Biochemist: How does a small helical binder grip a surface where oily methionines lie among charged arginines? That is the problem posed by this heavy-metal resistance protein from Tepidimonas, possibly one domain of it.

Target: MTMPTTHDRRLHWRKTMLALALSAGLAPVWAQGMPPRGMPHGPGPMAAAMAPDDARAERMVEHMARELDLQPAQRDQLRALAQAASQDLRALRDEGRTLREERHRLMAAPQLDEAALEALRQRELAHHDKLTARMQRFMIDTAKVLTPEQRQRWAERMQRRGDGPRPHHHRDEHAHPPRR

Starting minibinder: SSSDLLRSFIRFFVSILLGGGDNSPEEKEEVIPFLTRFFSFWLSVLNDDDDDDNEEEIESEVKEIADD

In silico complex, binder last:
């Protein structure tokens, strides 16, 4: 796919800010959790470790390993990162679903408790902050497993939009994540 | 495709955030824009460009994966 130009960037940023009806006023809808359906999987029997999180992490790692010619140690590192991220992100999803349920309950009450709704709004903002931070940490940790050469190949594939081959002009010393 | 790595992250996050239950239209309405903004911002920083067409392309990919 082609990379678009930079025009309209400020309009999109403002539109995103203005259309962010999901920021604090809405409960995260991804909070619909399943009942606790996990197999007993404590330190005892090791037979219950085939969760869907492991399957998703394995697919991601296999795809990246194929695209970047990862070494076995890198694959093992990425698998561990993806498994941990999958677990943490599921917990954050479940927390968000709990916040949505609380919002529904407060809005259905015979009287609206404004103090509780304001506290809930602040918890929803904090949850959003935690969720985006965890997602970014996983992406950054993934990039750190790669060699500079692999990161350059990754960046080139993300930037290709029919321009043809071109040198990556600030991948190493200037590909510093703009940590902002 | 040259964006397969980006799709890998998108697929990973979608499968978690929309997994484990019904993917109601309400849930997709929150998750799809959220992921679109997250990746649009992240990619604009990486490219040292600020491309709004980038956001539309990302939104299309997120919707495609979420509908699968």
């Amino acid at each position: 796919m082609t990379m678009p130009t930079t025009h309209d960037r400020r309009l999109h940023w403002r539109k995103t800010m203005l259309a962010l009806a999901l920021s604090a006023g809405l409960a995260p809808v991804w909070a619909q959790g399943m009942p606790p359906r996990g197999m007993p999987h404590g330190p005892g029997p090791m037979a219950a470790a085939m969760a869907p999180d492991d399957a998703r992490a394995e697919r991601m790692v296999e795809h990246m390993a194929r695209e970047l010619d990862l070494q076995p140690a890198q694959r093992d590192q990425l698998r561990a990162l993806a498994q941990a991220a999958s677990q943490d992100l599921r917990a954050l999803r479940d927390e968000g679903r709990t916040l949505r349920e609380e919002r529904h309950r407060l809005m259905a009450a015979p009287q609206l408790d404004e103090a509780a709704l304001e506290a809930l709004r602040q918890r929803e903002l904090a949850h959003h902050d935690k969720l985006t931070a965890r997602m970014q940490r996983f992406m950054i940790d993934t990039a750190k497993v790669l060699t500079p050469e692999q990161r350059q190949r990754w960046a080139e594939r993300m930037q290709r939009r029919g321009d043809g081959p071109r040198p990556h002009h600030h991948r190493d010393e200037h590909a510093h994540p703009p940590r902002r | 495709s040259s964006s397969d790595l980006l799709r890998s992250f998108i697929r990973f996050f979608v499968s978690i955030l929309l997994g484990g239950g019904d993917n109601s239209p309400e849930e997709k309405e929150e998750v799809i824009p959220f992921l679109t903004r997250f990746f649009s911002f992240w990619l604009s920083v990486l490219n040292d460009d600020d491309d709004d067409d980038n956001e539309e392309e990302i939104e299309s990919e997120v919707k495609e994966i979420a509908d699968d």

Structural biologist: The starting design lays two helices against it, with phenylalanines on the hydrophobic patch and polar groups around the rim. All structures and binding outcomes here are computational estimates, not measurements. Each step is compared with the reference, the best design so far.

Biochemist: If F13Y/F34L were the only difference from the reference, would predicted binding stay the same?

Structural biologist: No, it would fall sharply. In the first helix, Y13 hydrogen-bonds to target T142 but loses the contacts F13 makes with target L89 and M135. In the second, L34 lets go of target H128 and L131. The pose shifts. A hydroxyl may suit that oily pocket poorly, but neither substitution is isolated.

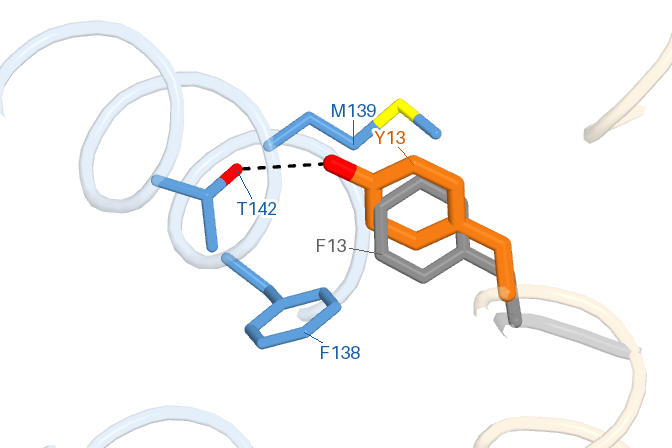
F13Y near target F138, M139 and T142, with the old binder overlaid on the new pose, the old side chain gray, the new one orange and target residues blue. Dashes in these pictures mark polar contacts in a single prediction; the text goes by what most predictions agree on, which may be fewer bonds.

Biochemist: Is the L5M variant a stronger binder?

Structural biologist: No, it is predicted to be equivalent. Despite a shifted pose, methionine keeps target M64, L68 and W154, losing E67. One flexible hydrophobic chain apparently replaces another.

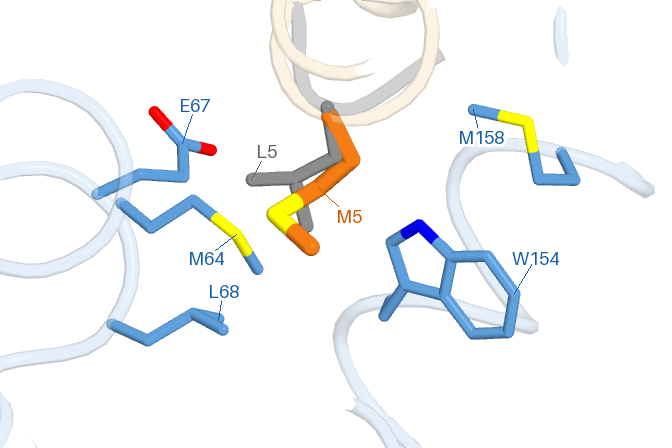
L5M beside target M64, E67, L68 and W154.

Biochemist: Quick check on E26L/F38L: gain, loss or wash?

Structural biologist: A predicted loss. L26 gains packing against target R100, but where F38 spans target T132, M135, Q136 and M139, leucine reaches only M135. The lost ring is a plausible cause, though the second substitution and a changed pose complicate that reading.

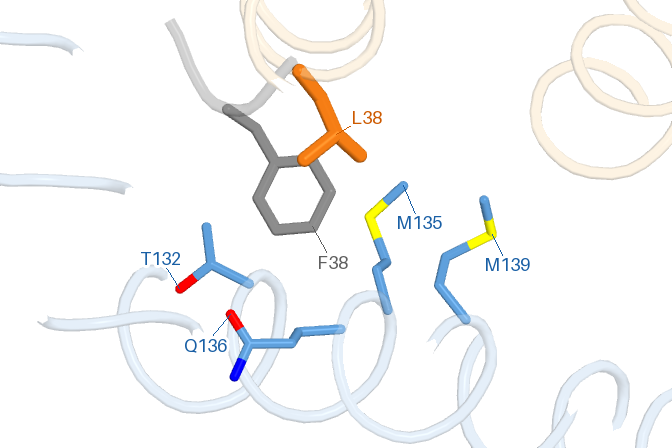
F38L with target T132, M135, Q136 and M139.

Biochemist: With L17F/D51W, would binding stay the same?

Structural biologist: Yes, about the same in the model. L17 only grazes the target, whereas F17 rests on target R93, L131 and M135. W51, in a loop, finds no lasting partner. The pose moves and binder F9 loses target F138, perhaps offsetting the new packing.

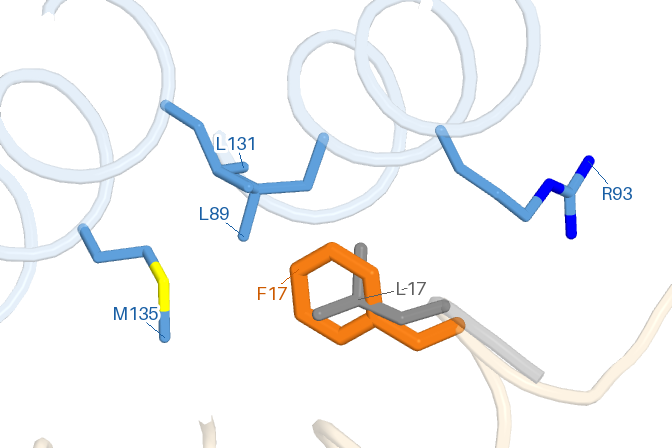
L17F among target L89, R93, L131 and M135.

Biochemist: Is the S3Y variant stronger?

Structural biologist: Yes, it is predicted to be stronger, and it becomes the reference. Near the binder's N-terminus, serine hardly reaches target R157, while tyrosine lies against target Q159 and R160. A broad ring with a polar tip plausibly suits that polar loop. The pose also adjusts, and binder E57 gains a salt bridge to R160.

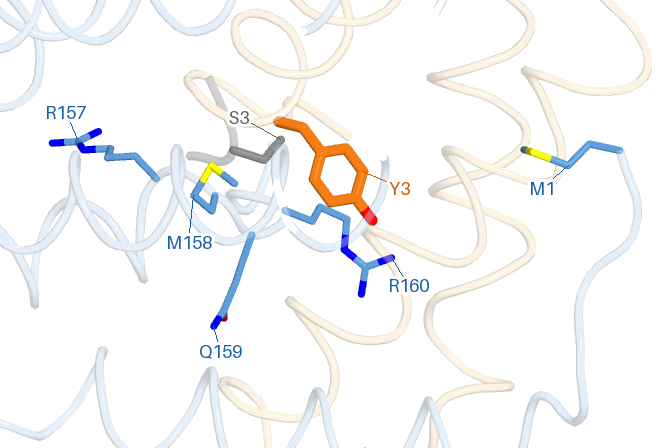
S3Y beside target R157, M158, Q159 and R160.

Biochemist: And F34H/D51M: gain, loss or wash?

Structural biologist: A computed wash. Histidine keeps target H128 and L131, adding a hydrogen bond to H128, but gives up T132 and M135. M51 forfeits the aspartate's salt bridge to target R14. Those trades may cancel, or simply matter little.

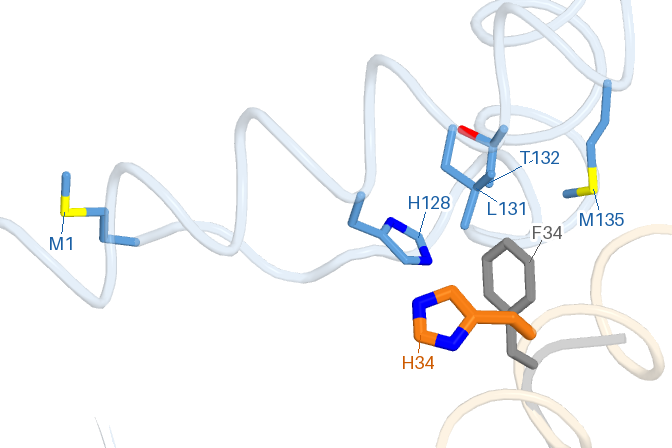
F34H with target H128, L131, T132 and M135.

Biochemist: If F34N were the only difference, would binding hold?

Structural biologist: Yes, it is expected to stay about level. Asparagine merely brushes target H128, abandoning the phenylalanine's packing, and the pose shifts. That ring seems dispensable, however well placed it looks.

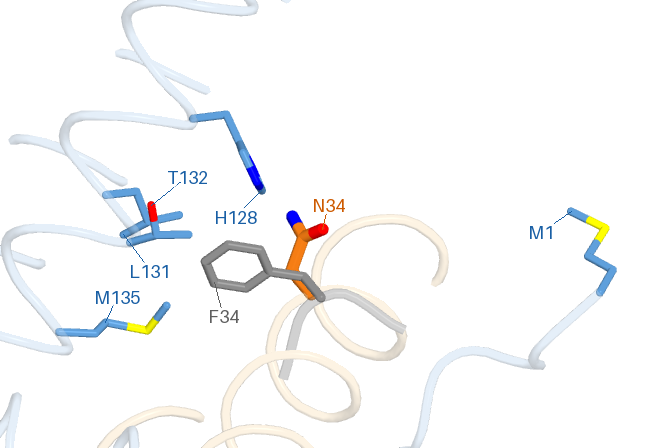
F34N near target H128, L131, T132 and M135.

Biochemist: Does E57K make a stronger binder?

Structural biologist: No, a weaker one by prediction. This third-helix position loses its salt bridge to target R160 and puts a positive charge near target R161. In the altered pose, binder Y3 also leaves target Q159 and R160. Charge reversal probably unsettles the hold on this basic loop.

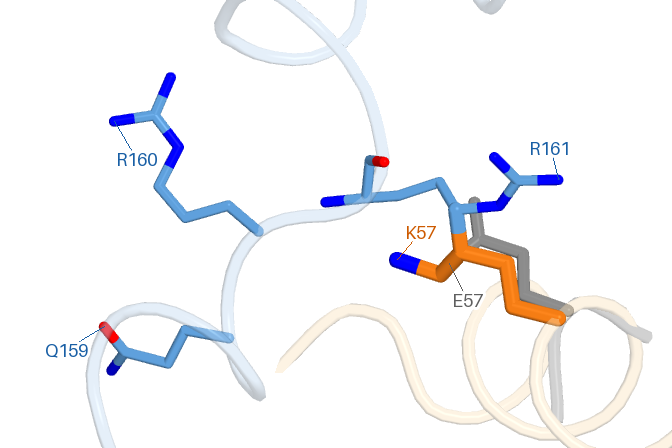
E57K near target Q159, R160 and R161, with the old binder overlaid on the new pose.

Biochemist: Gain, loss or wash for L5Y/L18Q?

Structural biologist: A large predicted loss. L5 nestles among target H63, M64, E67, L68, W154 and R157, with a backbone hydrogen bond to R157. Tyrosine retains only W154, and the binder shifts. Q18 loses just a glancing contact with target R97. Since methionine is tolerated at position 5, I suspect the rigid, bulky ring, though the pair leaves that unproven.

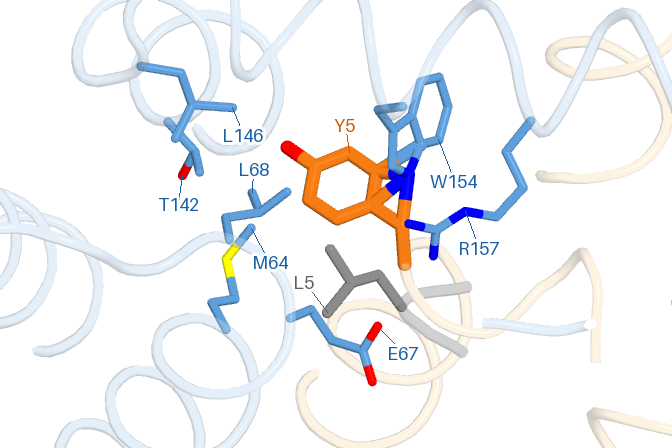
L5Y with target M64, E67, L68, W154 and R157.

Biochemist: Would F34L/F41R leave binding unchanged?

Structural biologist: No, predicted binding would increase, so both substitutions join S3Y in the reference. L34 keeps target L131, T132 and M135 but drops H128. In the same helix, position 41 trades a faint contact with target W13 for one with Q136. These contacts don't explain the gain, and neither substitution can claim it alone. F34L also appears in the first step, which adds to the suspicion against F13Y, although the background differs.

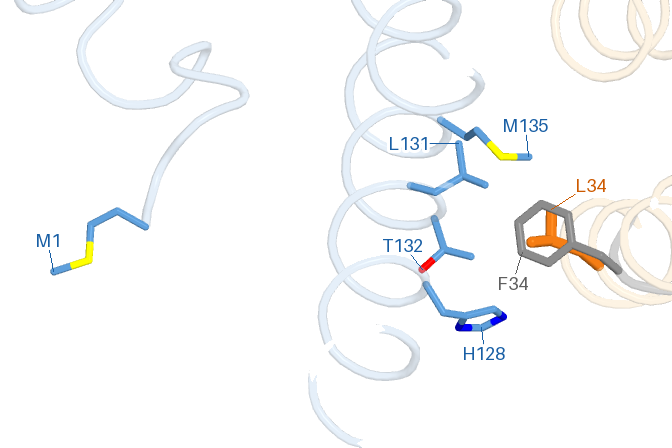
F34L beside target H128, L131, T132 and M135.

Biochemist: Is the W42F variant stronger?

Structural biologist: No, it is modelled as equivalent. The smaller ring in the second helix keeps target M139 and W154 and swaps I140 for M158. Either aromatic seems able to cover this hydrophobic surface.

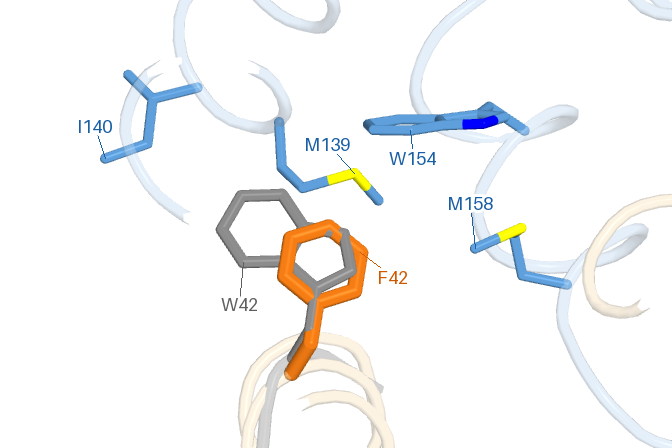
W42F among target M139, I140, W154 and M158.

Biochemist: Quick check on E29R: gain, loss or wash?

Structural biologist: A predicted wash. Neither side chain engages the target consistently, which probably explains why this charge reversal is tolerated. Binder R41 gains a hydrogen bond to target Q136, without evident benefit.

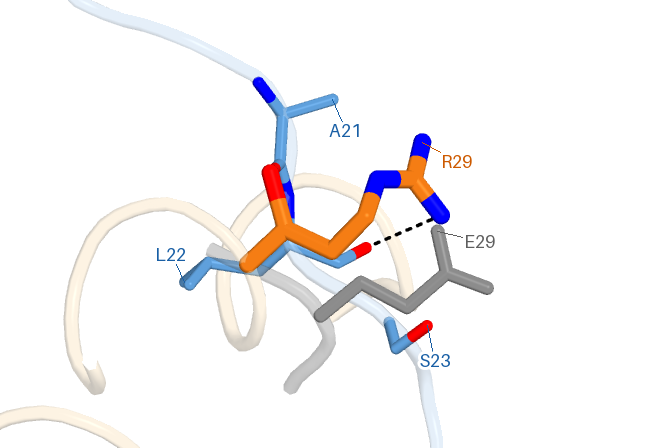
E29R shown with target A21, L22 and S23.

Biochemist: If L6Q/F38Y were the only difference, would binding stay the same?

Structural biologist: No, the prediction drops steeply. In the reference, L6 sits on target M158, and F38 on target M135, Q136 and M139. The variant cannot be placed reliably, so its contacts are unknown. Both substitutions add polarity against methionines, and either could be responsible.

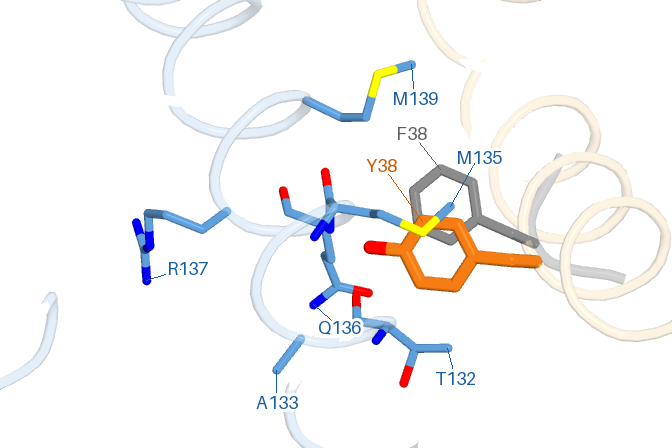
F38Y near target M135, Q136 and M139, with the variant overlaid on the earlier design's pose.

Biochemist: Is the E27D variant a stronger binder?

Structural biologist: No, it is computed to be equivalent. The shorter acid in the second helix loses packing against target R97 and R100 but keeps both salt bridges. Charge seems to count for more than length here.

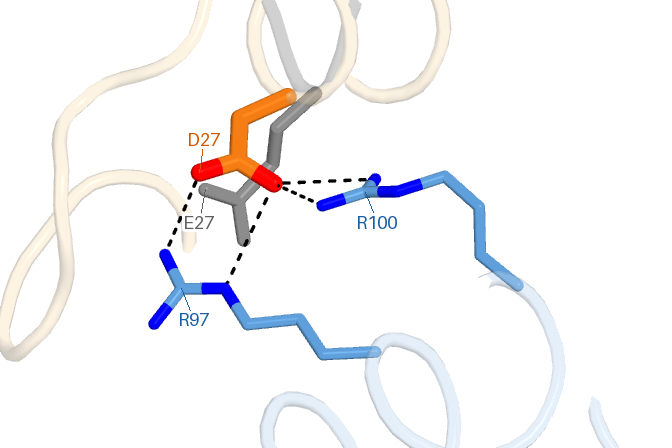
E27D with target R97 and R100, the old binder overlaid on the new pose.

Biochemist: And S1I/L46V: gain, loss or wash?

Structural biologist: A wash in the prediction. S1 scarcely meets target R161, while I1 contacts target R160 and G164, with a backbone hydrogen bond to G164. V46 rests on target A155 just as leucine does. The added contacts join a chain end to a probably flexible loop, so they may be worth little.

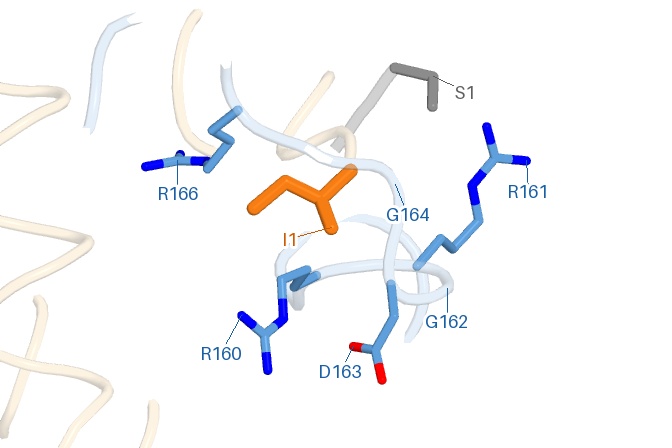
S1I near target R160, R161 and G164, with the old binder overlaid on the new pose.

Biochemist: Which design comes out best overall?

Structural biologist: S3Y/F34L/F41R, which is predicted to bind better than the start and has a confidently modelled interface.

Its sequence: SSYDLLRSFIRFFVSILLGGGDNSPEEKEEVIPLLTRFFSRWLSVLNDDDDDDNEEEIESEVKEIADD

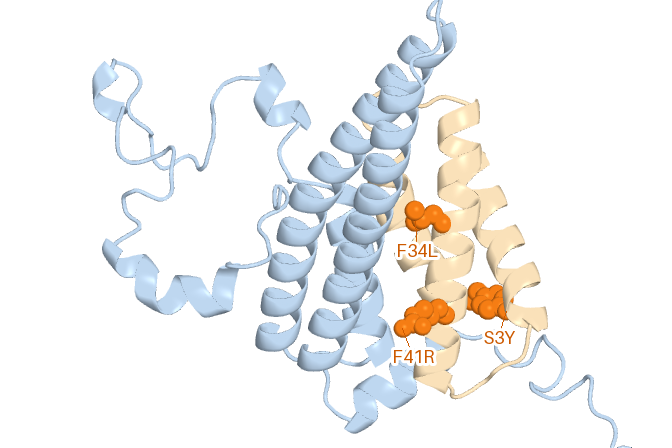
The whole final complex, with the target pale blue, the binder pale orange and side chains that differ from the start as orange spheres.

Biochemist: So what does this target want from a binder?

Structural biologist: The predictions favor a hydrophobic center with acidic edges. Binder F9, F12, F13 and F38 cover the patch around target M60, M135, F138 and M139, flanked by L6 and I16, although none is tested alone. Position 5 takes leucine or methionine, and position 42 either tryptophan or phenylalanine. Position 34 is permissive, with the best design pairing leucine there with R41.

At the edges, the models favor tyrosine at 3 and glutamate at 57 against target R160, and either acid at 27 for target R97 and R100. They argue against a positive charge at 57. On the less certain evidence of paired substitutions, they also discourage tyrosine at 5, 13 or 38, a smaller side chain at 38, and a polar one at 6.